The target was a bacterial ERAP1-like C-terminal domain-containing protein, and the sequence shown may represent a single domain of it.

Target sequence: MVAGLPLSEADRIALVSGLALRGVEGSERRLDEQEGDIENADRLARFRFIRPSLSQSREAREALFMSFTDVENRAIEPWVLEAMDNLHSPLRGGSSQLIRPALDLLQEIQETGDIFFPGRWLDATIGGYQSEEAAREVRNFLIDNPELSIRLRNKVLQSADHLLRLNPQN

Starting minibinder sequence: MSDEEVLKRIIETARYVVLVPRIPGDPDHALVVYVDESGELKWAPIRREIALRYRDELLRKFGVDFPVLSD

All structures and binding effects described here were predicted computationally, and none was measured.

Judged against the starting design, P24E/P67E conferred greatly improved predicted binding. In a binder loop, Pro24 had grazed target Pro6 and Leu7, and Glu24 similarly grazed Leu7 and Ser8. Position 67, in the fourth strand, made no persistent contact as either residue. The binder settled differently, and its Val18 added contacts with target Gly18, Leu19 and Arg22, while its Trp43 lost target Gly4 and its Leu69 lost target Asp11. Removing the prolines may have freed the backbone to seat Val18 better, although the two contributions could not be separated. This mutant became the baseline.

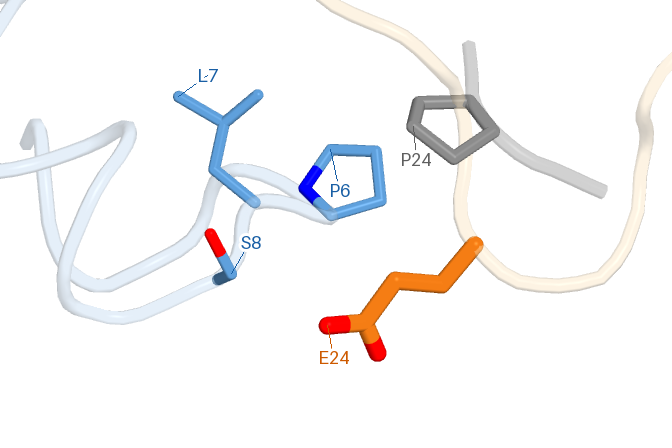
P24E beside target Pro6, Leu7 and Ser8, with the old side chain in gray, the new one in orange and target residues in blue. Here and below, any dashes link polar atoms that lie close in one sampled model; a bond that most other predictions lack is treated as absent in the text.

Carrying P45R, the binder was predicted to bind more strongly than the baseline. Neither proline nor arginine at this third-strand position had a lasting contact with the target, so the contacts did not explain the gain. Proline lacks a backbone amide hydrogen and often suits a strand poorly, making an effect on the binder's own fold plausible. P45R was carried forward into the baseline.

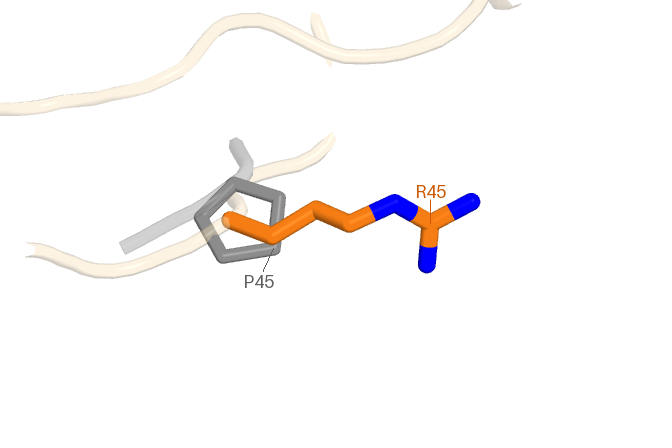
P45R, with no target residue near enough to be drawn.

The L41S variant was predicted to bind far less strongly. Leu41, in the binder's third strand, had rested against target Leu15 and Leu19, whereas the serine mutant could not be placed reliably on the target. A small hydroxyl side chain probably left these leucines without a nonpolar partner. The mutation was dropped.

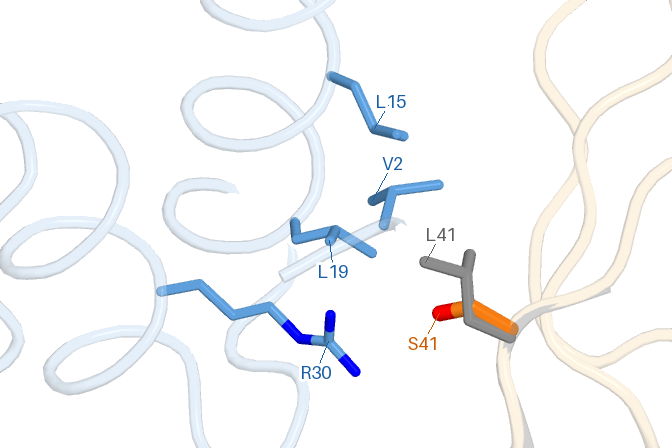
L41S laid onto the earlier design's pose, with target Val2, Leu15, Leu19 and Arg30.

Variant L41V behaved in the model as a binder roughly equivalent to the baseline. The shorter valine kept the contact with target Leu19 but gave up Leu15. Together with the serine result, this suggested that nonpolar character mattered more here than the full reach of leucine. The baseline retained Leu41.

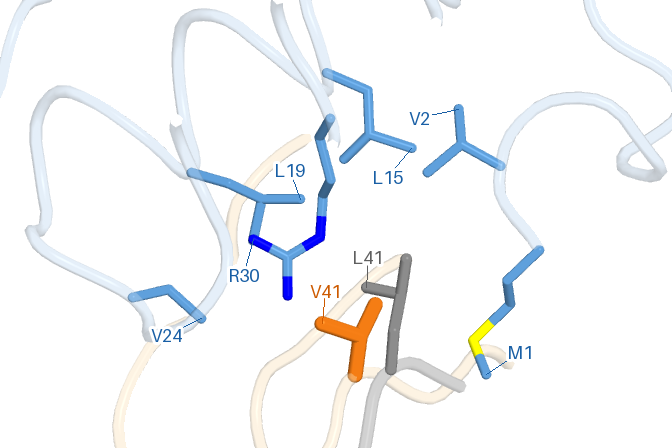
L41V with target Met1, Val2, Leu15, Leu19, Val24 and Arg30.

Relative to the baseline, F62W conferred greatly diminished predicted binding. Phe62, in the binder's second helix, had formed a hydrogen bond to target Arg22 through its backbone, while Trp62 had no stable target contact. As the binder repositioned, its Tyr16 gained a contact with target Leu19 and a hydrogen bond to Arg22, but its Val18 lost target Gly18, Leu19 and Arg22. Since the original bond came from the backbone, the larger ring may have acted indirectly by disturbing the helix. Phe62 was kept.

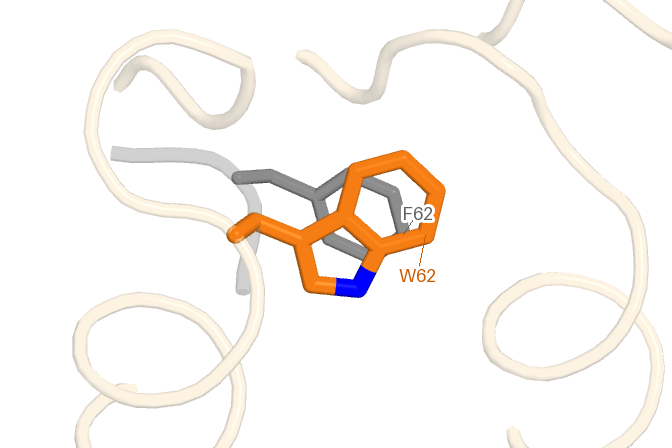
F62W, with the old binder laid onto the new pose and no target residue near enough to be drawn.

With Y16F/L31A, the binder was expected to be much weaker than the baseline. In the first strand, Phe16 lay against target Arg22 and Val24 just as tyrosine had. In the second strand, Leu31 had reached target Leu5 and Leu7, but alanine reached only Leu5. Binder Val20 gained target Leu7 and Leu15, and binder Ile23 gained Leu5, whereas binder Val18 lost target Gly18 and binder Leu19 lost target Asp11 and Leu15. Reduced nonpolar coverage at position 31 was a plausible cause, but a role for the missing tyrosine hydroxyl could not be excluded. Neither mutation was retained.

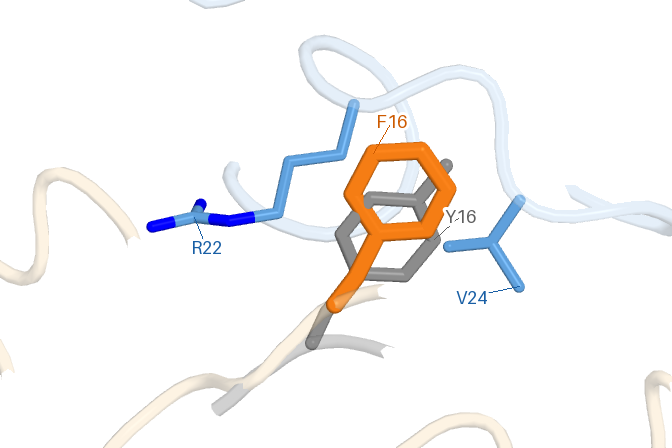
Y16F with target Arg22 and Val24.

The L31M/L41F variant was computed to bind much less strongly. Binder Met31 touched target Pro6 and Leu7 instead of Leu5 and Leu7. Binder Phe41 kept target Leu15 and added Met1 and Leu5, but lost Leu19, the contact that the tolerated valine had preserved. Both replacements were hydrophobic, which suggested that shape also mattered on this surface, although neither was tested alone. The baseline was unchanged.

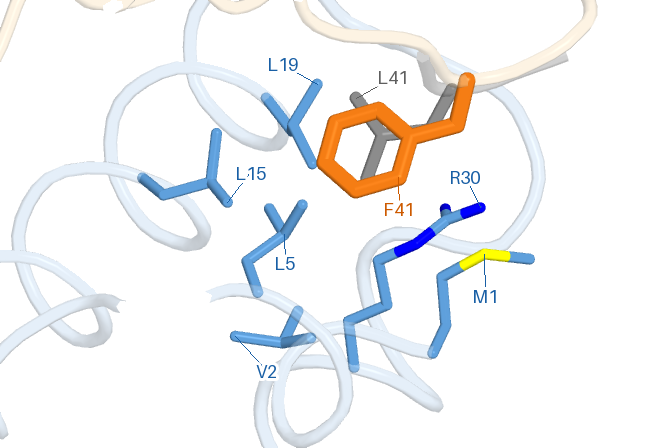
L41F with target Met1, Val2, Leu5, Leu15, Leu19 and Arg30.

Variant V33G was modelled as a severely compromised binder. Val33, in the second strand, had pressed against target Leu15, which glycine only skimmed. The binder moved so that its Leu31 met target Asp11 and Leu15 and its Val35 met target Leu19. Meanwhile, binder Tyr16 lost target Arg22, and binder Leu19 lost target Asp11 and Leu15. Glycine probably left a cavity over Leu15 and may also have loosened the strand. It was not adopted.

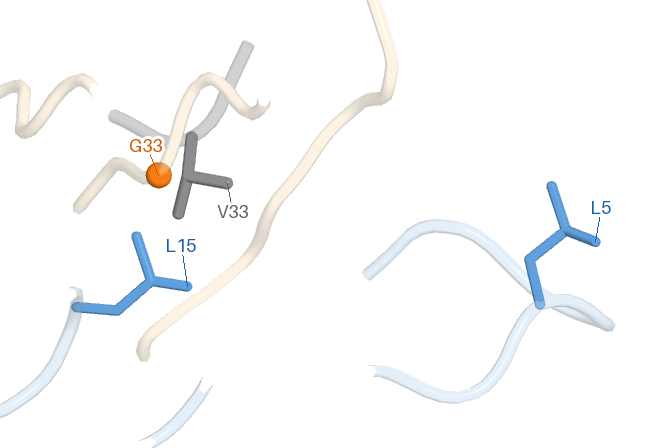
V33G with target Leu5 and Leu15.

Judged against the baseline, V18R sharply diminished predicted binding. Val18, in the binder's first strand, had nestled among target Leu15, Gly18, Leu19 and Arg22, and no dependable binding mode emerged with arginine. A long, charged side chain was probably hard to bury in this compact, largely nonpolar site, especially beside the like charge of Arg22. Val18 was retained.

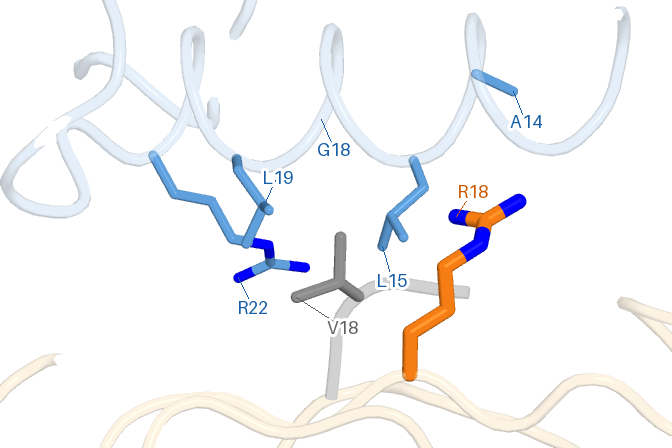
V18R with target Ala14, Leu15, Gly18, Leu19 and Arg22.

Carrying P21E/W43V, the binder was predicted to be far weaker than the baseline. Binder Pro21, in a loop, had contacted target Leu7 and Asp11, and Trp43, in the third strand, had covered target Val2 and Leu5. The mutant's position on the target was uncertain. Glutamate may have been repelled by Asp11, and valine offered much less surface than tryptophan, so either could have been responsible. Both were discarded.

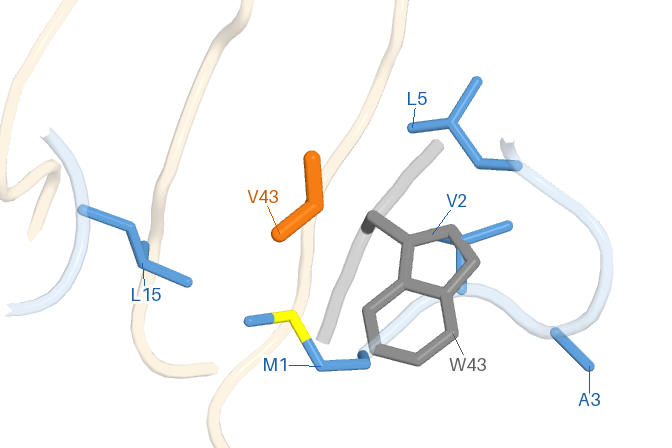
W43V with target Met1, Val2, Ala3, Leu5 and Leu15.

The V33F/L41V variant was expected to bind far less strongly. Binder Val33 and Leu41 had shared target Leu15, with Leu41 also reaching Leu19, but the mutant yielded no trustworthy complex. Because L41V alone had been roughly neutral on the same baseline, V33F was the likely cause, perhaps through crowding at Leu15. With glycine also disfavored, position 33 appeared to need a side chain of moderate size. The baseline stood.

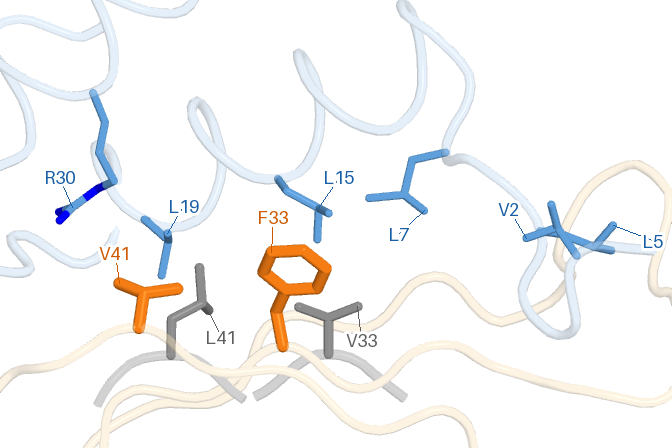
V33F/L41V with target Val2, Leu5, Leu7, Leu15, Leu19 and Arg30.

Variant L19I behaved in the prediction as a greatly weakened binder. In the binder's first strand, Leu19 had lain against target Asp11, Ala14 and Leu15, whereas isoleucine maintained no target contact. The binder also shifted, separating its Val18 from target Gly18 and its Pro21 from target Leu7, and breaking the backbone hydrogen bond from its Phe62 to target Arg22. Since the two residues are isomers, branching closer to the backbone probably spoiled the fit. The leucine was kept.

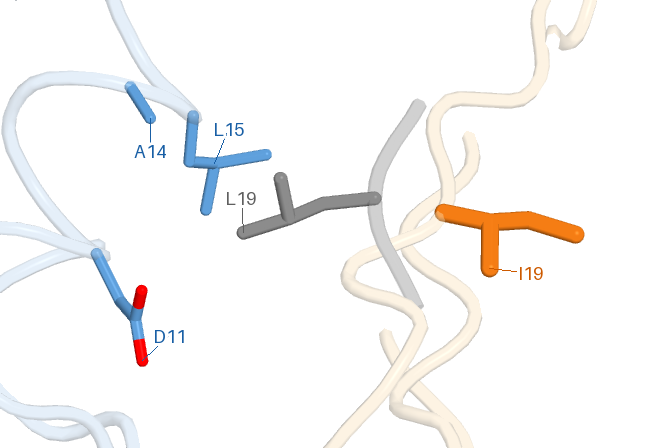
L19I with target Asp11, Ala14 and Leu15.

Compared with the baseline, V18L/W43Y conferred much poorer predicted binding. Binder Leu18 still touched target Leu15, Leu19 and Arg22 but no longer Gly18, and binder Tyr43 kept target Leu5 but not Val2. The contact of binder Leu19 with target Asp11 and the backbone bond from binder Phe62 to target Arg22 also disappeared. The longer leucine may have held the strand away from the target helix, or the smaller ring may have covered too little surface. Neither mutation was carried forward.

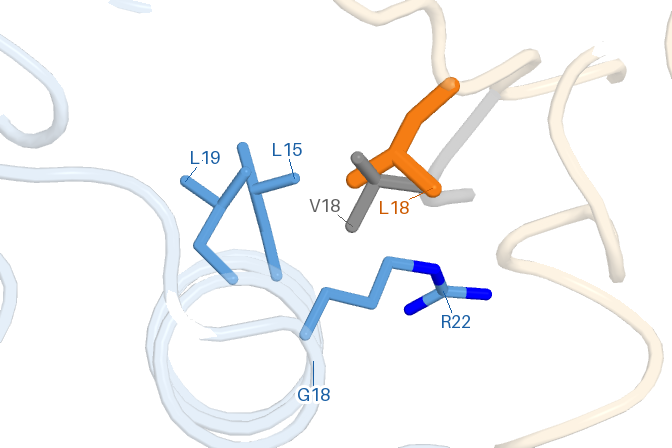
V18L with target Leu15, Gly18, Leu19 and Arg22.

With L41N, the binder was computed to be much weaker than the baseline. The contacts of binder Leu41 with target Leu15 and Leu19 gave way to a complex that could not be modelled with confidence. Asparagine is close to leucine in size, so this result, like that for serine, pointed to polarity as the problem. Leu41 remained.

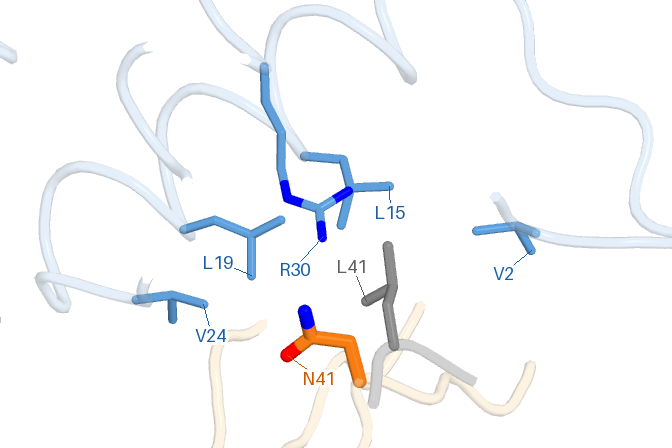
L41N with target Val2, Leu15, Leu19, Val24 and Arg30.

The V64P variant was predicted to bind more strongly. Val64, in a binder loop, had only brushed target Arg22, whereas Pro64 formed a backbone hydrogen bond to it. Proline may have held the loop with its carbonyl directed toward the arginine. The binder also reseated, with its Tyr16 leaving target Val24 to contact Gly18 and Leu19 and hydrogen-bond to Arg22, while its Val18 lost target Gly18 and Leu19. A similar exchange had accompanied the loss with F62W, so it was unlikely to explain the gain by itself. V64P joined P24E, P45R and P67E in the baseline.

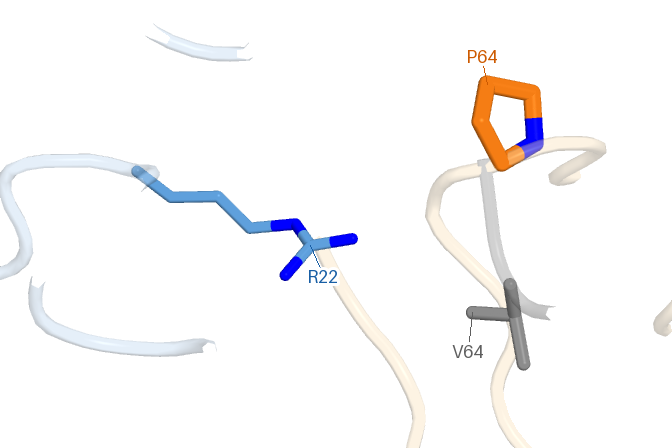
V64P with target Arg22.

Variant D65N/L69E was modelled as a heavily compromised binder. In the baseline, binder Asp65 formed a salt bridge with target Arg22, and binder Leu69 leaned on target Asp11, both from loop positions. The mutant had no reliable placement. Asparagine removed the charge that complemented Arg22, and glutamate introduced a like charge near Asp11, so both mutations plausibly contributed. Neither was adopted.

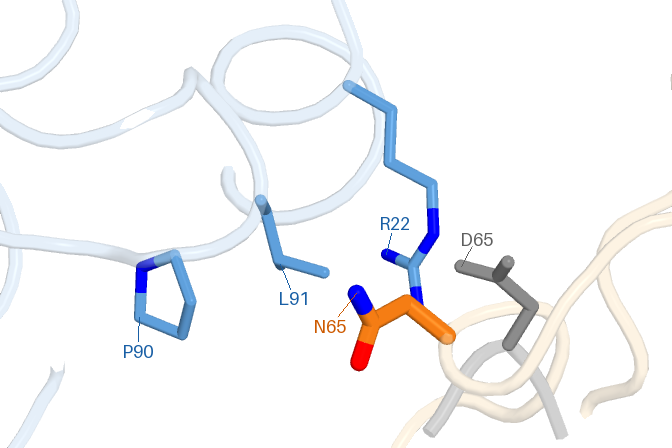
D65N with target Arg22, Pro90 and Leu91.

Judged against the baseline, V35A/S70N greatly reduced predicted binding. Shortening binder Val35, in the second strand, removed its contact with target Val24. Ser70, near the binder's C terminus, had hydrogen-bonded to target Asp11 through both backbone and side chain, whereas asparagine merely rested against it. Binder Arg15 gained a hydrogen bond to the backbone of target Arg22, and binder Glu67 gained a salt bridge with that arginine. These additions apparently did not offset the losses, whose separate costs were unresolved. The baseline was kept.

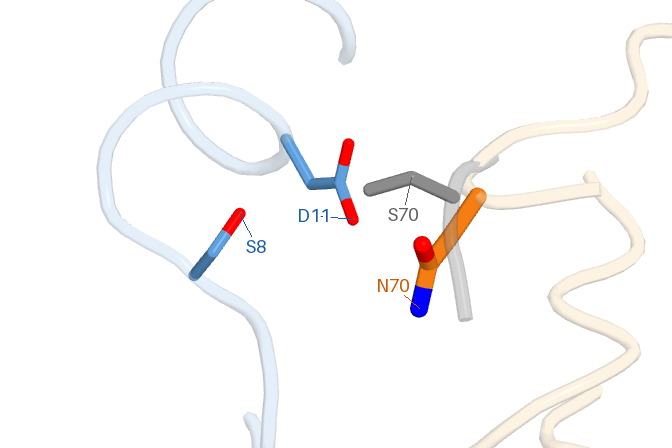
S70N with target Ser8 and Asp11.

Carrying L41Y/S70P, the binder was expected to be far weaker than the baseline. Binder Leu41, which now contacted target Leu19 and Arg30, was replaced by a bulkier, partly polar ring. Proline at binder position 70 had neither the hydroxyl nor the amide hydrogen that serine could offer target Asp11. No convincing bound arrangement was obtained, and either mutation might have accounted for this. Both were set aside.

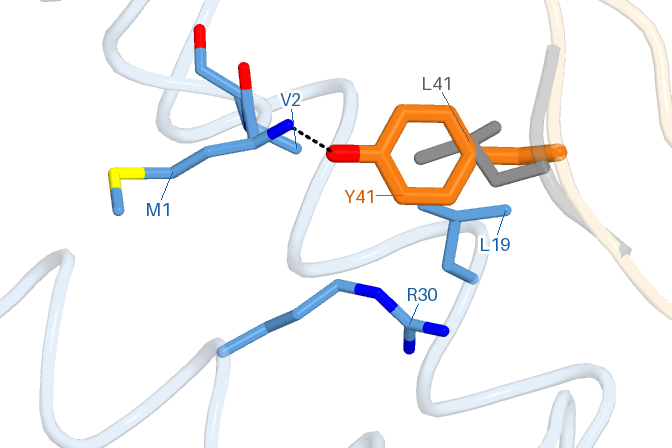
L41Y with target Met1, Val2, Leu19 and Arg30.

The best design overall was P24E/P45R/V64P/P67E, which had a confidently modelled interface and was predicted to bind far better than the starting design.

Final minibinder sequence: MSDEEVLKRIIETARYVVLVPRIEGDPDHALVVYVDESGELKWARIRREIALRYRDELLRKFGPDFEVLSD

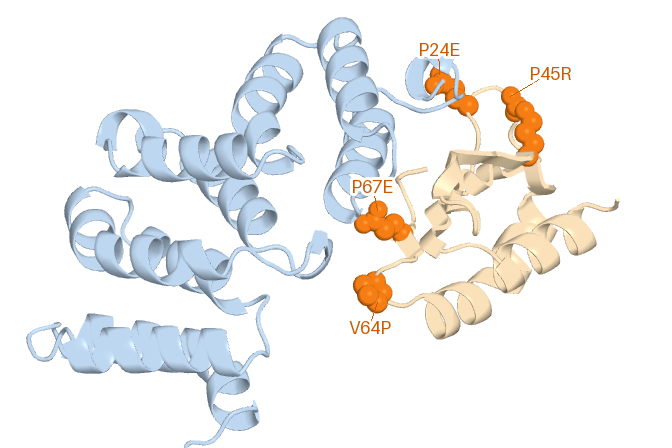
The final complex, with the target in pale blue, the binder in pale orange and side chains that differ from the start as orange spheres.

Overall, the predictions favored a closely fitted nonpolar sheet over the target's N-terminal region. In the final model, binder Val18 and Val33 covered target Leu15, binder Leu41 met target Leu19 and Arg30, and binder Val35 met target Val24. Binder Val20, Ile23, Leu31 and Trp43 together covered the target loop from Leu5 to Leu7. Compact hydrophobic side chains were preferred at positions 18 and 33, and leucine or valine at 41. Leucine was preferred to isoleucine at binder position 19, although it was not among the final model's contacts.

Polar contacts centered on two target residues. Arg22 was engaged by binder Tyr16, which also lay against target Gly18 and Leu19, by the backbone of binder Pro64, and by an acidic side chain at 65. Asp11 was engaged by hydrogen bonds from a small serine at binder position 70, with Leu69 alongside. The predictions also favored replacing the binder's prolines at 45 and, as a pair, at 24 and 67, despite little or no direct contact there.

The changes to avoid, according to the predictions, were arginine at binder position 18, glycine and probably phenylalanine at 33, small polar residues at 41, and tryptophan at 62. Paired mutations gave weaker evidence against trimming the side chains at 31, 35 or 43, placing aromatic rings at 41, putting acidic residues near target Asp11, or giving up the polar bonds made by Asp65 and Ser70.